# Side-chain swaps in a nanobody against a Cardiobacterium DUF4878 protein

The target is a DUF4878 domain-containing protein from Cardiobacterium, or possibly one domain of it: MKKLLLTFTAILASIAHAADSPKETAQTFFHELFAGDADKAAELIYLSPEVIQESAQQGIDEAMLKSQIIELITMRREQAVKEGSIPTAEVGDITYTSSDKTAAKVAITLKKPKSGKSGGESDTLDLIKTDKGWKINLQ

The starting binder is this nanobody, numbered sequentially like the target: EVQLVESGGGLVQTGDSLRLSCAASGSIYWFKVVAWFRQAPGKQRELVARVFPDVPLYYADFAKVRFTISRDTAKQTVYLQMSSLRPEDTAVYYCAVDKRRRRYWGQGTQVTVSS

Computed backbone of the complex, before any changes:
């Protein structure tokens, strides 16, 4: 019981610190994205002022954009369930890309269960620090 | 890594329509800005349109009236619907995931518009 409780406490503490670092933000993002709350995953996606303004010129405000992102997450999960292959993310080392440490990139490896390949899909994820914490910068 | 596969190109006549498709792989492709580019013979590659996630963010002047970019959320596919095609639209058309410092390209699909 104590070991199990400490394990849960450590996991919750790690999740509670997601806004404090780019690595923890990326870990939380992929957890929420693949297995958690689509609303919380969408909240971690950066919407730049330029994208918000361009979308508004098309009659789509930020709330509608966020709703589209949530729908995309939900549909992606449904497809992964249909395929029997929800990915897991390994979040690697970070590199700050600005001198004031408000921009970063992080290495990621995405692995699917029962893949015939030994390696995962590798990519680099950009992050940006905002007034509301770190966000995933896909733009 | 995202893999992009374009399709739907071909030889057509002036005034015809074509729909190009960009299918992408990758677990986070859904959340990226996607663009169509084209490269005519002897010319530099030029931006045609951008979409995110389902909102057309940009069209080049030559595309504003005749081309429509869209995304099918169920199929993870981005389209470029081209209508009233002209010989000057002859080009290799590329889709791209438009990351700031790293852009991923498809192999391209040829569109040839004859007089």
């Amino acid at each position: 019981m104590k070991k199990l409780l400490l394990t849960f406490t450590a996991i919750l503490a790690s999740i509670a610190h997601a806004a404090d670092s780019p690595k923890e933000t990326a870990q939380t993002f992929f957890h929420e994205l693949f297995a958690g709350d689509a609303d919380k995953a969408a909240e971690l996606i950066y919407l730049s002022p330029e994208v918000i303004q361009e979308s508004a010129q098309q009659g789509i405000d930020e709330a509608m954009l966020k709703s589209q992102i949530i729908e995309l997450i939900t549909m992606r999960r449904e497809q992964a369930v249909k395929e029997g292959s929800i990915p897991t993310a390994e979040v690697g080392d970070i590199t700050y890309t600005s001198s004031d440490k408000t921009a970063a990139k992080v290495a990621i490896t995405l692995k699917k269960p029962k893949s015939g390949k030994s390696g995962g899909e590798s990519d680099t994820l950009d992050l940006i620090k905002t007034d509301k914490g770190w966000k995933i910068n896909l733009q | 890594e995202v893999q992009l596969v374009e399709s739907g190109g071909g030889l057509v006549q002036t005034g015809d329509s074509l729909r190009l498709s960009c299918a992408a792989s990758g677990s986070i492709y859904w959340f990226k800005v996607v663009a169509w580019f084209r490269q005519a013979p002897g010319k530099q590659r030029e931006l045609v349109a951008r979409v995110f996630p389902d909102v057309p963010l940009y069209y080049a002047d030559f595309a504003k009236v005749r081309f429509t970019i869209s995304r099918d959320t169920a199929k993870q596919t981005v389209y470029l619907q081209m209508s009233s095609l002209r010989p000057e639209d002859t080009a290799v058309y590329y889709c791209a995931v438009d990351k700031r410092r790293r852009r991923y390209w498809g192999q391209g699909t040829q569109v040839t518009v004859s007089s």

All structures and binding effects described here come from computation, not from experiment.

1. It would seem that F52Y, in CDR2, leaves predicted affinity for the target lower. The binder's Phe52 rests against target Leu47 and Val51, whereas the tyrosine variant cannot be placed reliably. The added hydroxyl may be hard to accommodate among these nonpolar side chains. The starting design remains the parent sequence.

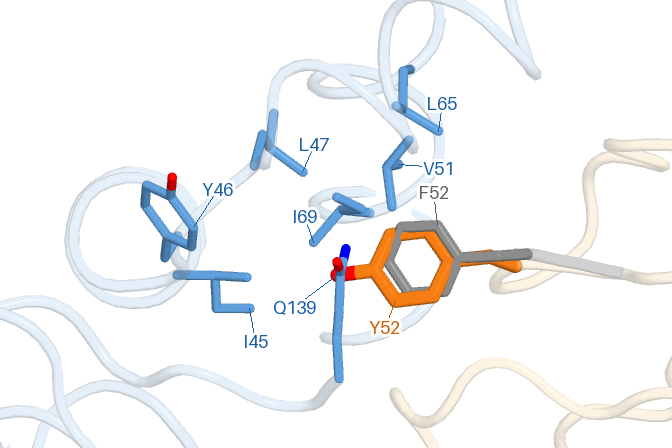
F52Y, with the old side chain in gray, the new one in orange and target residues, including Leu47 and Val51, in blue. Dashes in these pictures mark polar contacts in a single prediction; the text counts only contacts that most of the models share.

2. My guess from the prediction is that K32R, in CDR1, strengthens binding. The binder's Lys32 only grazes target Asp123 and Leu138, but arginine settles against Leu138. Its broader side chain probably covers more of the leucine. K32R enters the parent sequence.

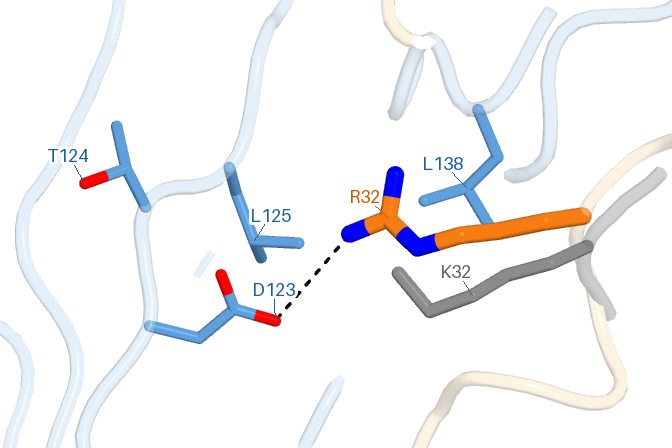
K32R beside target Asp123, Thr124, Leu125 and Leu138.

3. Once P56E is in CDR2, affinity is expected to be much lower. The binder's Pro56 has only marginal contact with target Gln58, and the glutamate variant yields no dependable complex. So faint a contact does not explain the loss, though proline may be holding the loop in shape. The swap is discarded.

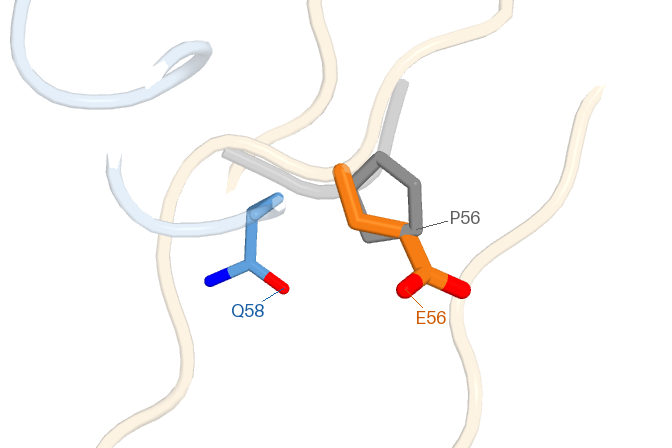
P56E near target Gln58, with the variant laid onto the earlier design's pose.

4. For P56Q, at the same position, predicted affinity is severely compromised. The light touch on target Gln58 again gives way to an uncertain placement of the binder. Because glutamine is neutral, charge alone cannot account for both results, and the loss of proline's backbone constraint is the likelier cause. Pro56 stays.

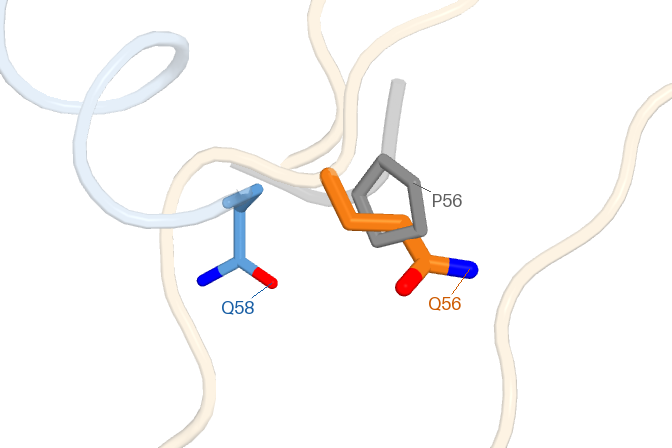
P56Q and target Gln58, with the variant superposed on the earlier pose.

5. Carrying I28E in CDR1, the binder is predicted to attach less firmly. Its Ile28 brushes target Leu110, while glutamate finds no lasting partner, and binder Phe52 also loses contact with target Leu65. A carboxylate is plausibly a poor match for a spot next to a leucine. The parent sequence is unchanged.

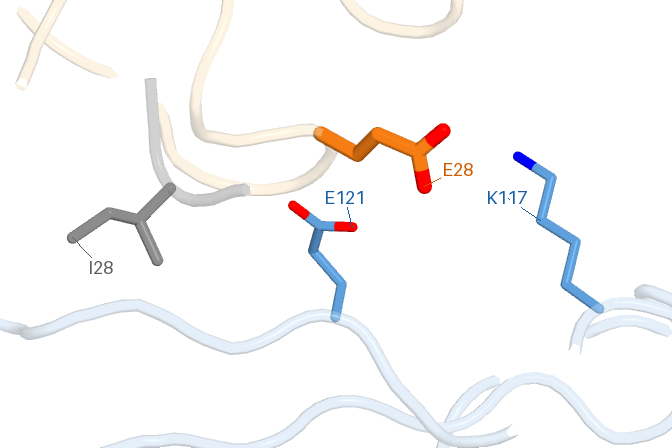
I28E near target Lys117 and Glu121, with the old binder laid onto the new pose.

6. It would seem that D54F, in CDR2, leaves computed affinity far lower. The binder's Asp54 just reaches target Gln68, and with phenylalanine there the complex has no well-defined arrangement. The contacts do not reveal why this parent sequence takes the ring so badly, and the swap is dropped.

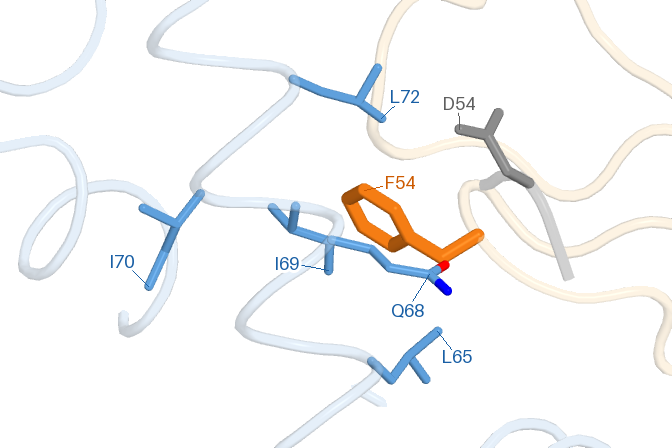
D54F overlaid on the earlier pose, near target Leu65, Gln68, Ile69 and Leu72.

7. My guess, on the modelling, is that F31L in CDR1 strengthens binding. The binder's Phe31 lies among target Leu33, Ile45, Ile73 and Leu138. Leucine keeps only Ile45 and Leu138, but the neighbouring binder Trp30 now reaches Leu33. A smaller hydrophobic residue may let the loop seat itself better in this nonpolar patch. F31L is carried forward.

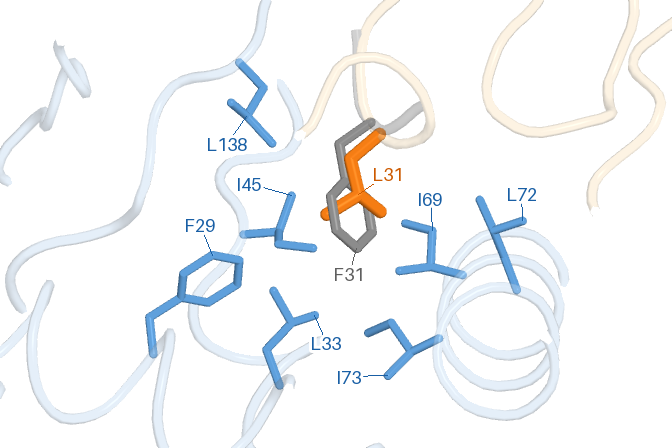
F31L among target Leu33, Ile45, Ile73 and Leu138.

8. Once R32F is in CDR1, predicted affinity is essentially unchanged. Phenylalanine lies against target Leu138 as arginine does, although binder Leu31 loses Ile45. Since arginine outperforms lysine and an uncharged ring matches it, a broad contact surface seems to matter more here than positive charge. The parent sequence keeps Arg32.

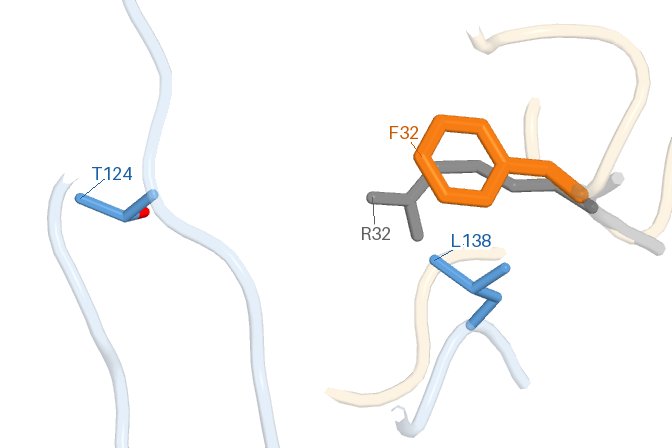
R32F beside target Thr124 and Leu138.

9. With F52D in CDR2, modelled affinity is heavily compromised. In the current parent sequence, Phe52 is surrounded by target Leu47, Val51, Leu65 and Ile69, whereas the aspartate variant has no trustworthy binding mode. Aspartate would remove most of the nonpolar surface and put a charge where water is scarce. It is not retained.

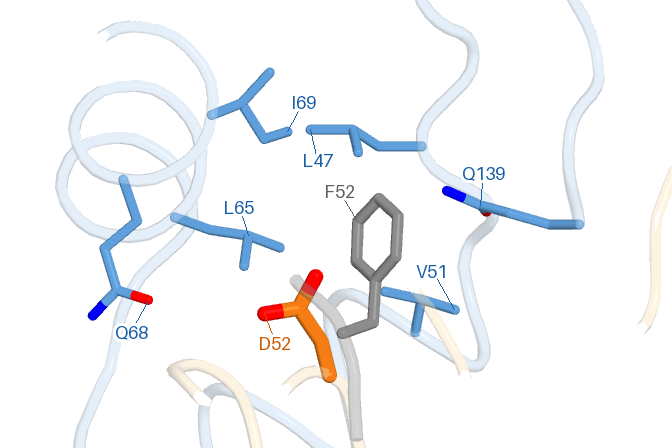
F52D laid onto the earlier pose, with target Leu47, Val51, Leu65 and Ile69.

10. Carrying F52L, the binder is expected to attach much less firmly. Leucine only skims target Leu47, Val51, Leu65 and Leu138. Binder Val55 gains target Gln68, but binder Leu31 and Arg32 lose their hold on Ile45 and Leu138 respectively, and the backbone hydrogen bond from binder Glu1 to target Ser122 disappears. With the loop as it stands, leucine appears too small to replace the ring, so Phe52 stays.

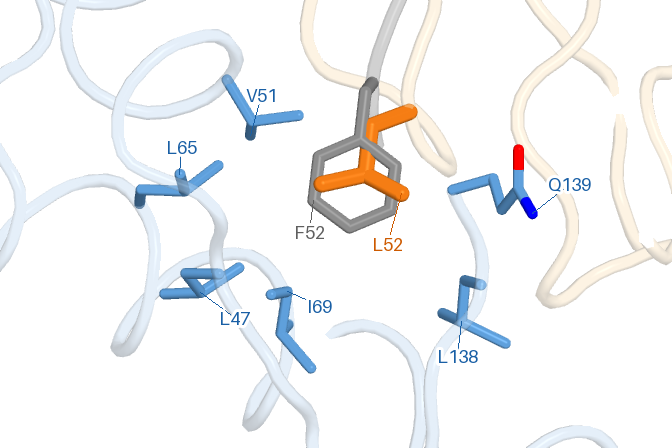
F52L facing target Leu47, Val51, Leu65 and Leu138.

11. It would seem that F52Q leaves predicted affinity far lower. The ring's contacts with target Leu47, Val51, Leu65 and Ile69 give way to a complex that cannot be modelled with confidence. Taken with tyrosine and aspartate, this suggests that the pocket resists polar groups, charged or not. The swap is set aside.

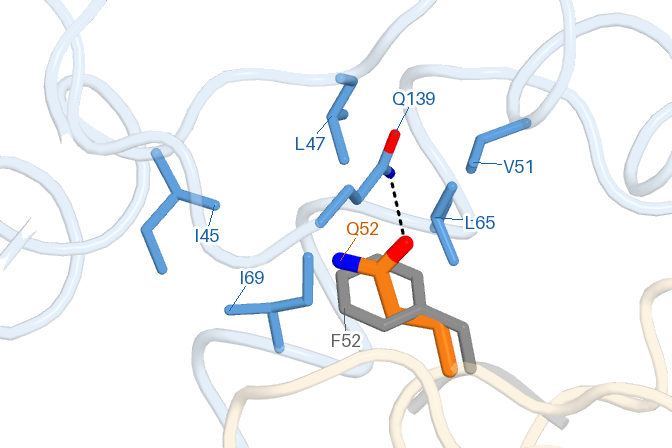
F52Q near target Leu47, Val51, Leu65 and Ile69.

12. My guess from the computed result is that R100S, in CDR3, strengthens binding. The binder's Arg100 hardly meets target Asp126, despite their opposite charges, whereas serine hydrogen-bonds to this strand residue through both backbone and side chain. Binder Val33 gains a backbone hydrogen bond with target Leu138, and binder Arg50 a salt bridge with target Glu50. The bond from binder Glu1 to Ser122 and the contact of binder Pro53 with Leu65 are lost. A short polar side chain probably lets CDR3 approach the strand closely, and R100S joins the parent sequence.

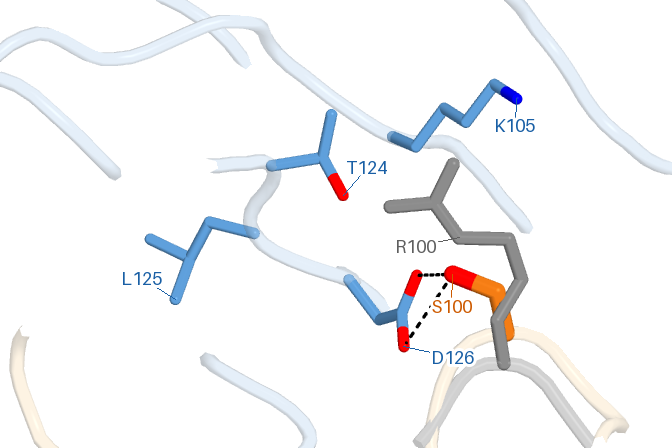
R100S beside target Thr124, Leu125 and Asp126.

13. Once D54F is in this newer parent sequence, affinity is predicted to be about the same. The binder's Asp54 is only just within reach of target Leu72, while phenylalanine lies against Gln68 and Leu72 and makes a backbone hydrogen bond to Gln68. Binder Pro53 gains Gln68, and binder Val55 gains Ser55 and Gln58. These gains may be offset as binder Val33 loses target Leu138 and Gln139, and binder Arg50 loses Glu50. The swap is not kept, but the contrast with round 6, before F31L and R100S, suggests that its effect depends on the surrounding sequence.

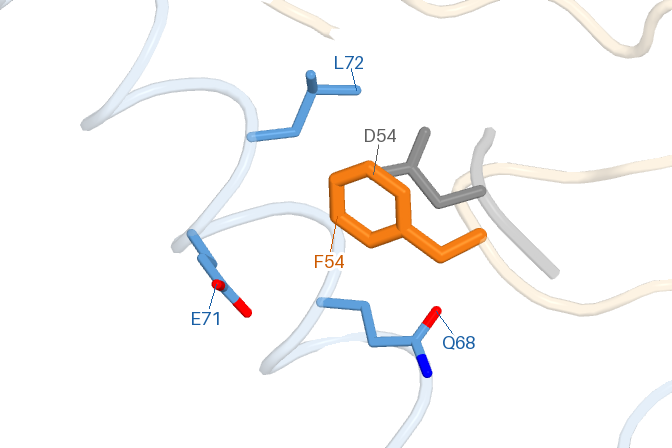
D54F beside target Gln68, Glu71 and Leu72.

14. For I28L, F52L and D98K together, one in each CDR, predicted affinity is compromised. Binder Leu28 keeps the isoleucine's contact with target Leu138 and adds Phe30. Leu52 retains only Leu65 from the ring's pocket, and Lys98, like the aspartate before it, scarcely meets target Gln139. The backbone hydrogen bonds from binder Ser27 to Glu121 and from binder Val33 to Leu138 are lost. This round cannot divide the loss among the swaps, and none is kept.

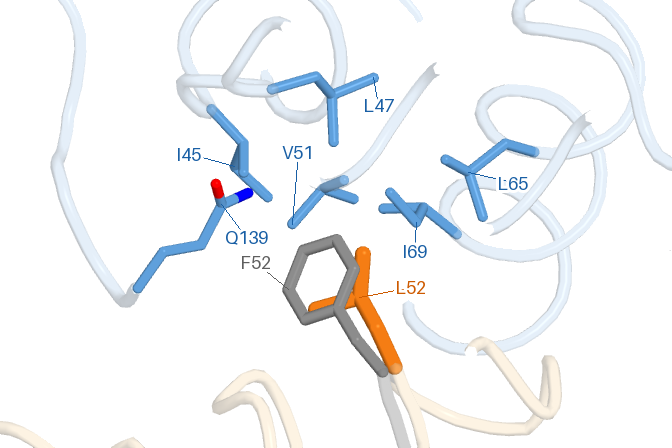
F52L, one of this round's swaps, near target Leu47, Val51, Leu65 and Ile69.

15. Carrying F52L alone, the binder is predicted to attach less firmly than the current parent sequence. Leucine again holds target Leu65 but gives up Leu47, Val51 and Ile69. Binder Val55 gains Gln68, while binder Val33 loses Leu138 and Gln139, and the salt bridge from binder Arg50 to Glu50 breaks. An underfilled pocket could therefore be enough to explain round 14. Phe52 remains.

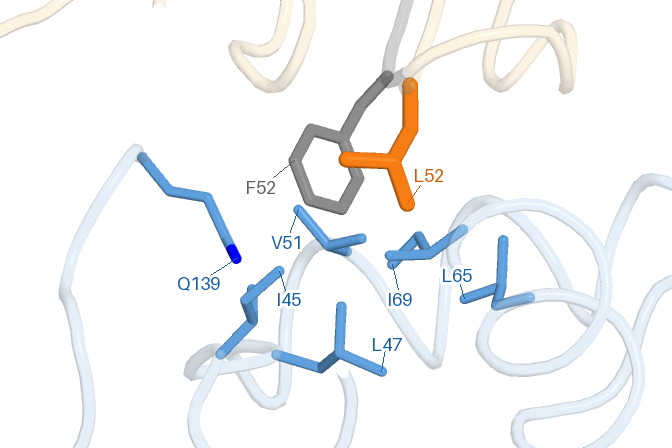
F52L with target Leu47, Val51, Leu65 and Ile69.

16. It would seem that S27D, V55A and S100Y, again one in each CDR, together leave modelled affinity lower. The binder's Ser27 contacts target Leu110 and hydrogen-bonds to Glu121 and Asp123, but aspartate only grazes them, perhaps repelled by the acids. Ala55 lacks the valine's firm contact with target Ile60 and Leu65. Tyr100 trades the serine's hydrogen bonds to Asp126 for bonds to target Thr97, and lies against Thr97, Ala103 and Asp126. Elsewhere, binder Pro53 gains Gln68, but binder Val33 loses Leu138 and Gln139, and binder Gln76 loses target Arg76. Any of the swaps could contribute, and all are discarded.

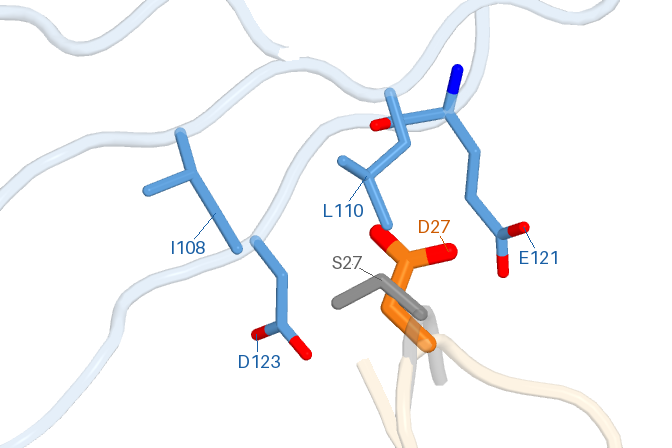
S27D, one of this round's swaps, near target Leu110, Glu121 and Asp123.

17. My guess from the prediction is that F52L, P53A and D54F, adjacent in CDR2, together strengthen binding. Binder Leu52 still holds only target Leu65. Ala53, however, adds Gln68 to the proline's contacts with Ile69 and Leu72, and Phe54 spreads along the helix over Gln68, Glu71, Leu72 and Met75, where aspartate barely reached Leu72. In CDR1, Ile28 gains target Phe30, and Leu31 gains Leu33 and Ile73. Binder Val33 loses Leu138 and Gln139, and binder Arg50 loses Glu50. On this same parent sequence, F52L alone is unfavorable and D54F alone is neutral. Removing the proline may free the loop to exploit them, but P53A is never tested alone, so the credit belongs to the combination. All three are carried forward.

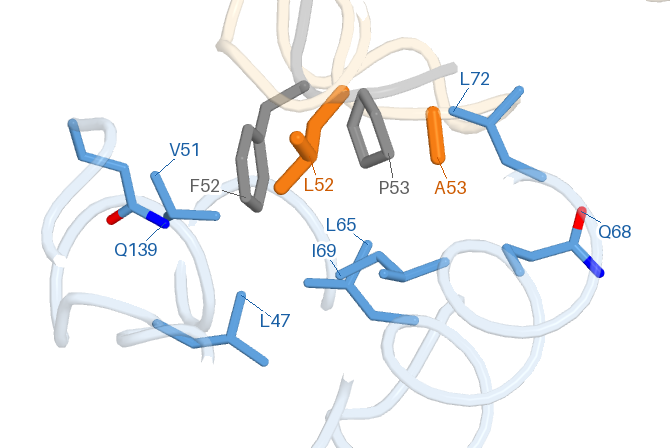
F52L and P53A near target Leu65, Gln68, Ile69 and Leu72.

18. Once R50S is in CDR2, expected affinity is roughly unchanged. The binder's Arg50 forms a salt bridge with target Glu54, whereas serine has no persistent partner. The bridge apparently adds little, perhaps because water solvates both charges about as well. The parent sequence keeps Arg50.

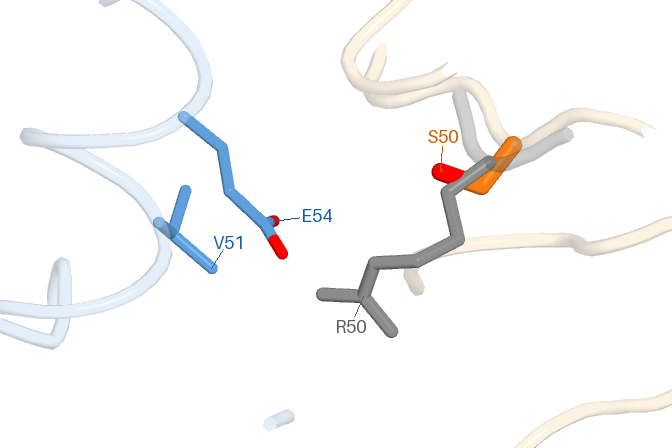
R50S near target Val51 and Glu54.

The best design overall is that of round 17, carrying F31L, K32R, F52L, P53A, D54F and R100S. It is predicted to bind far better than the starting nanobody, and its interface is modelled with confidence.

Its sequence is: EVQLVESGGGLVQTGDSLRLSCAASGSIYWLRVVAWFRQAPGKQRELVARVLAFVPLYYADFAKVRFTISRDTAKQTVYLQMSSLRPEDTAVYYCAVDKSRRRYWGQGTQVTVSS

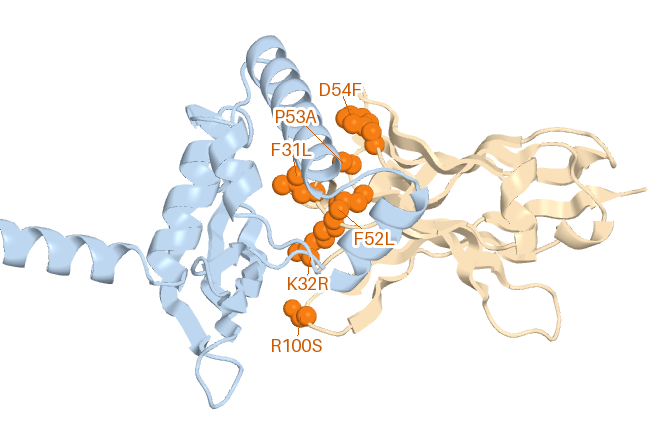
The final complex, with the target in pale blue, the binder in pale orange and the side chains that differ from the start as orange spheres.

The predictions favor a binder that covers the target's nonpolar helical surface with CDR1 and CDR2. In CDR1, Trp30 and Leu31 share target Leu33 and Ile73, with leucine preferred to phenylalanine at position 31. Ile28 supplies a hydrophobic contact with target Phe30, and position 32 favors a broad side chain, arginine or phenylalanine, against target Leu138. In CDR2, position 52 needs a nonpolar residue: phenylalanine in the original loop, or leucine when accompanied by Ala53 and Phe54, which cover the target helix from Gln68 to Met75. Binder Val55 and Leu57 extend the contact to target Ile60 and Val51 respectively.

Among the polar contacts, the predictions favor a small hydrogen-bonding residue, serine, at binder position 100 opposite target Asp126. The neighbouring binder Lys99 pairs with target Asp123, though it is never varied, and the salt bridge from binder Arg50 appears dispensable. The changes to avoid, on these predictions, are polar or charged groups at position 52, glutamate at 28, and replacing Pro56 with glutamate or glutamine. Swaps at positions 52 to 54 are best judged together, since those that do not help singly can form part of a favored loop.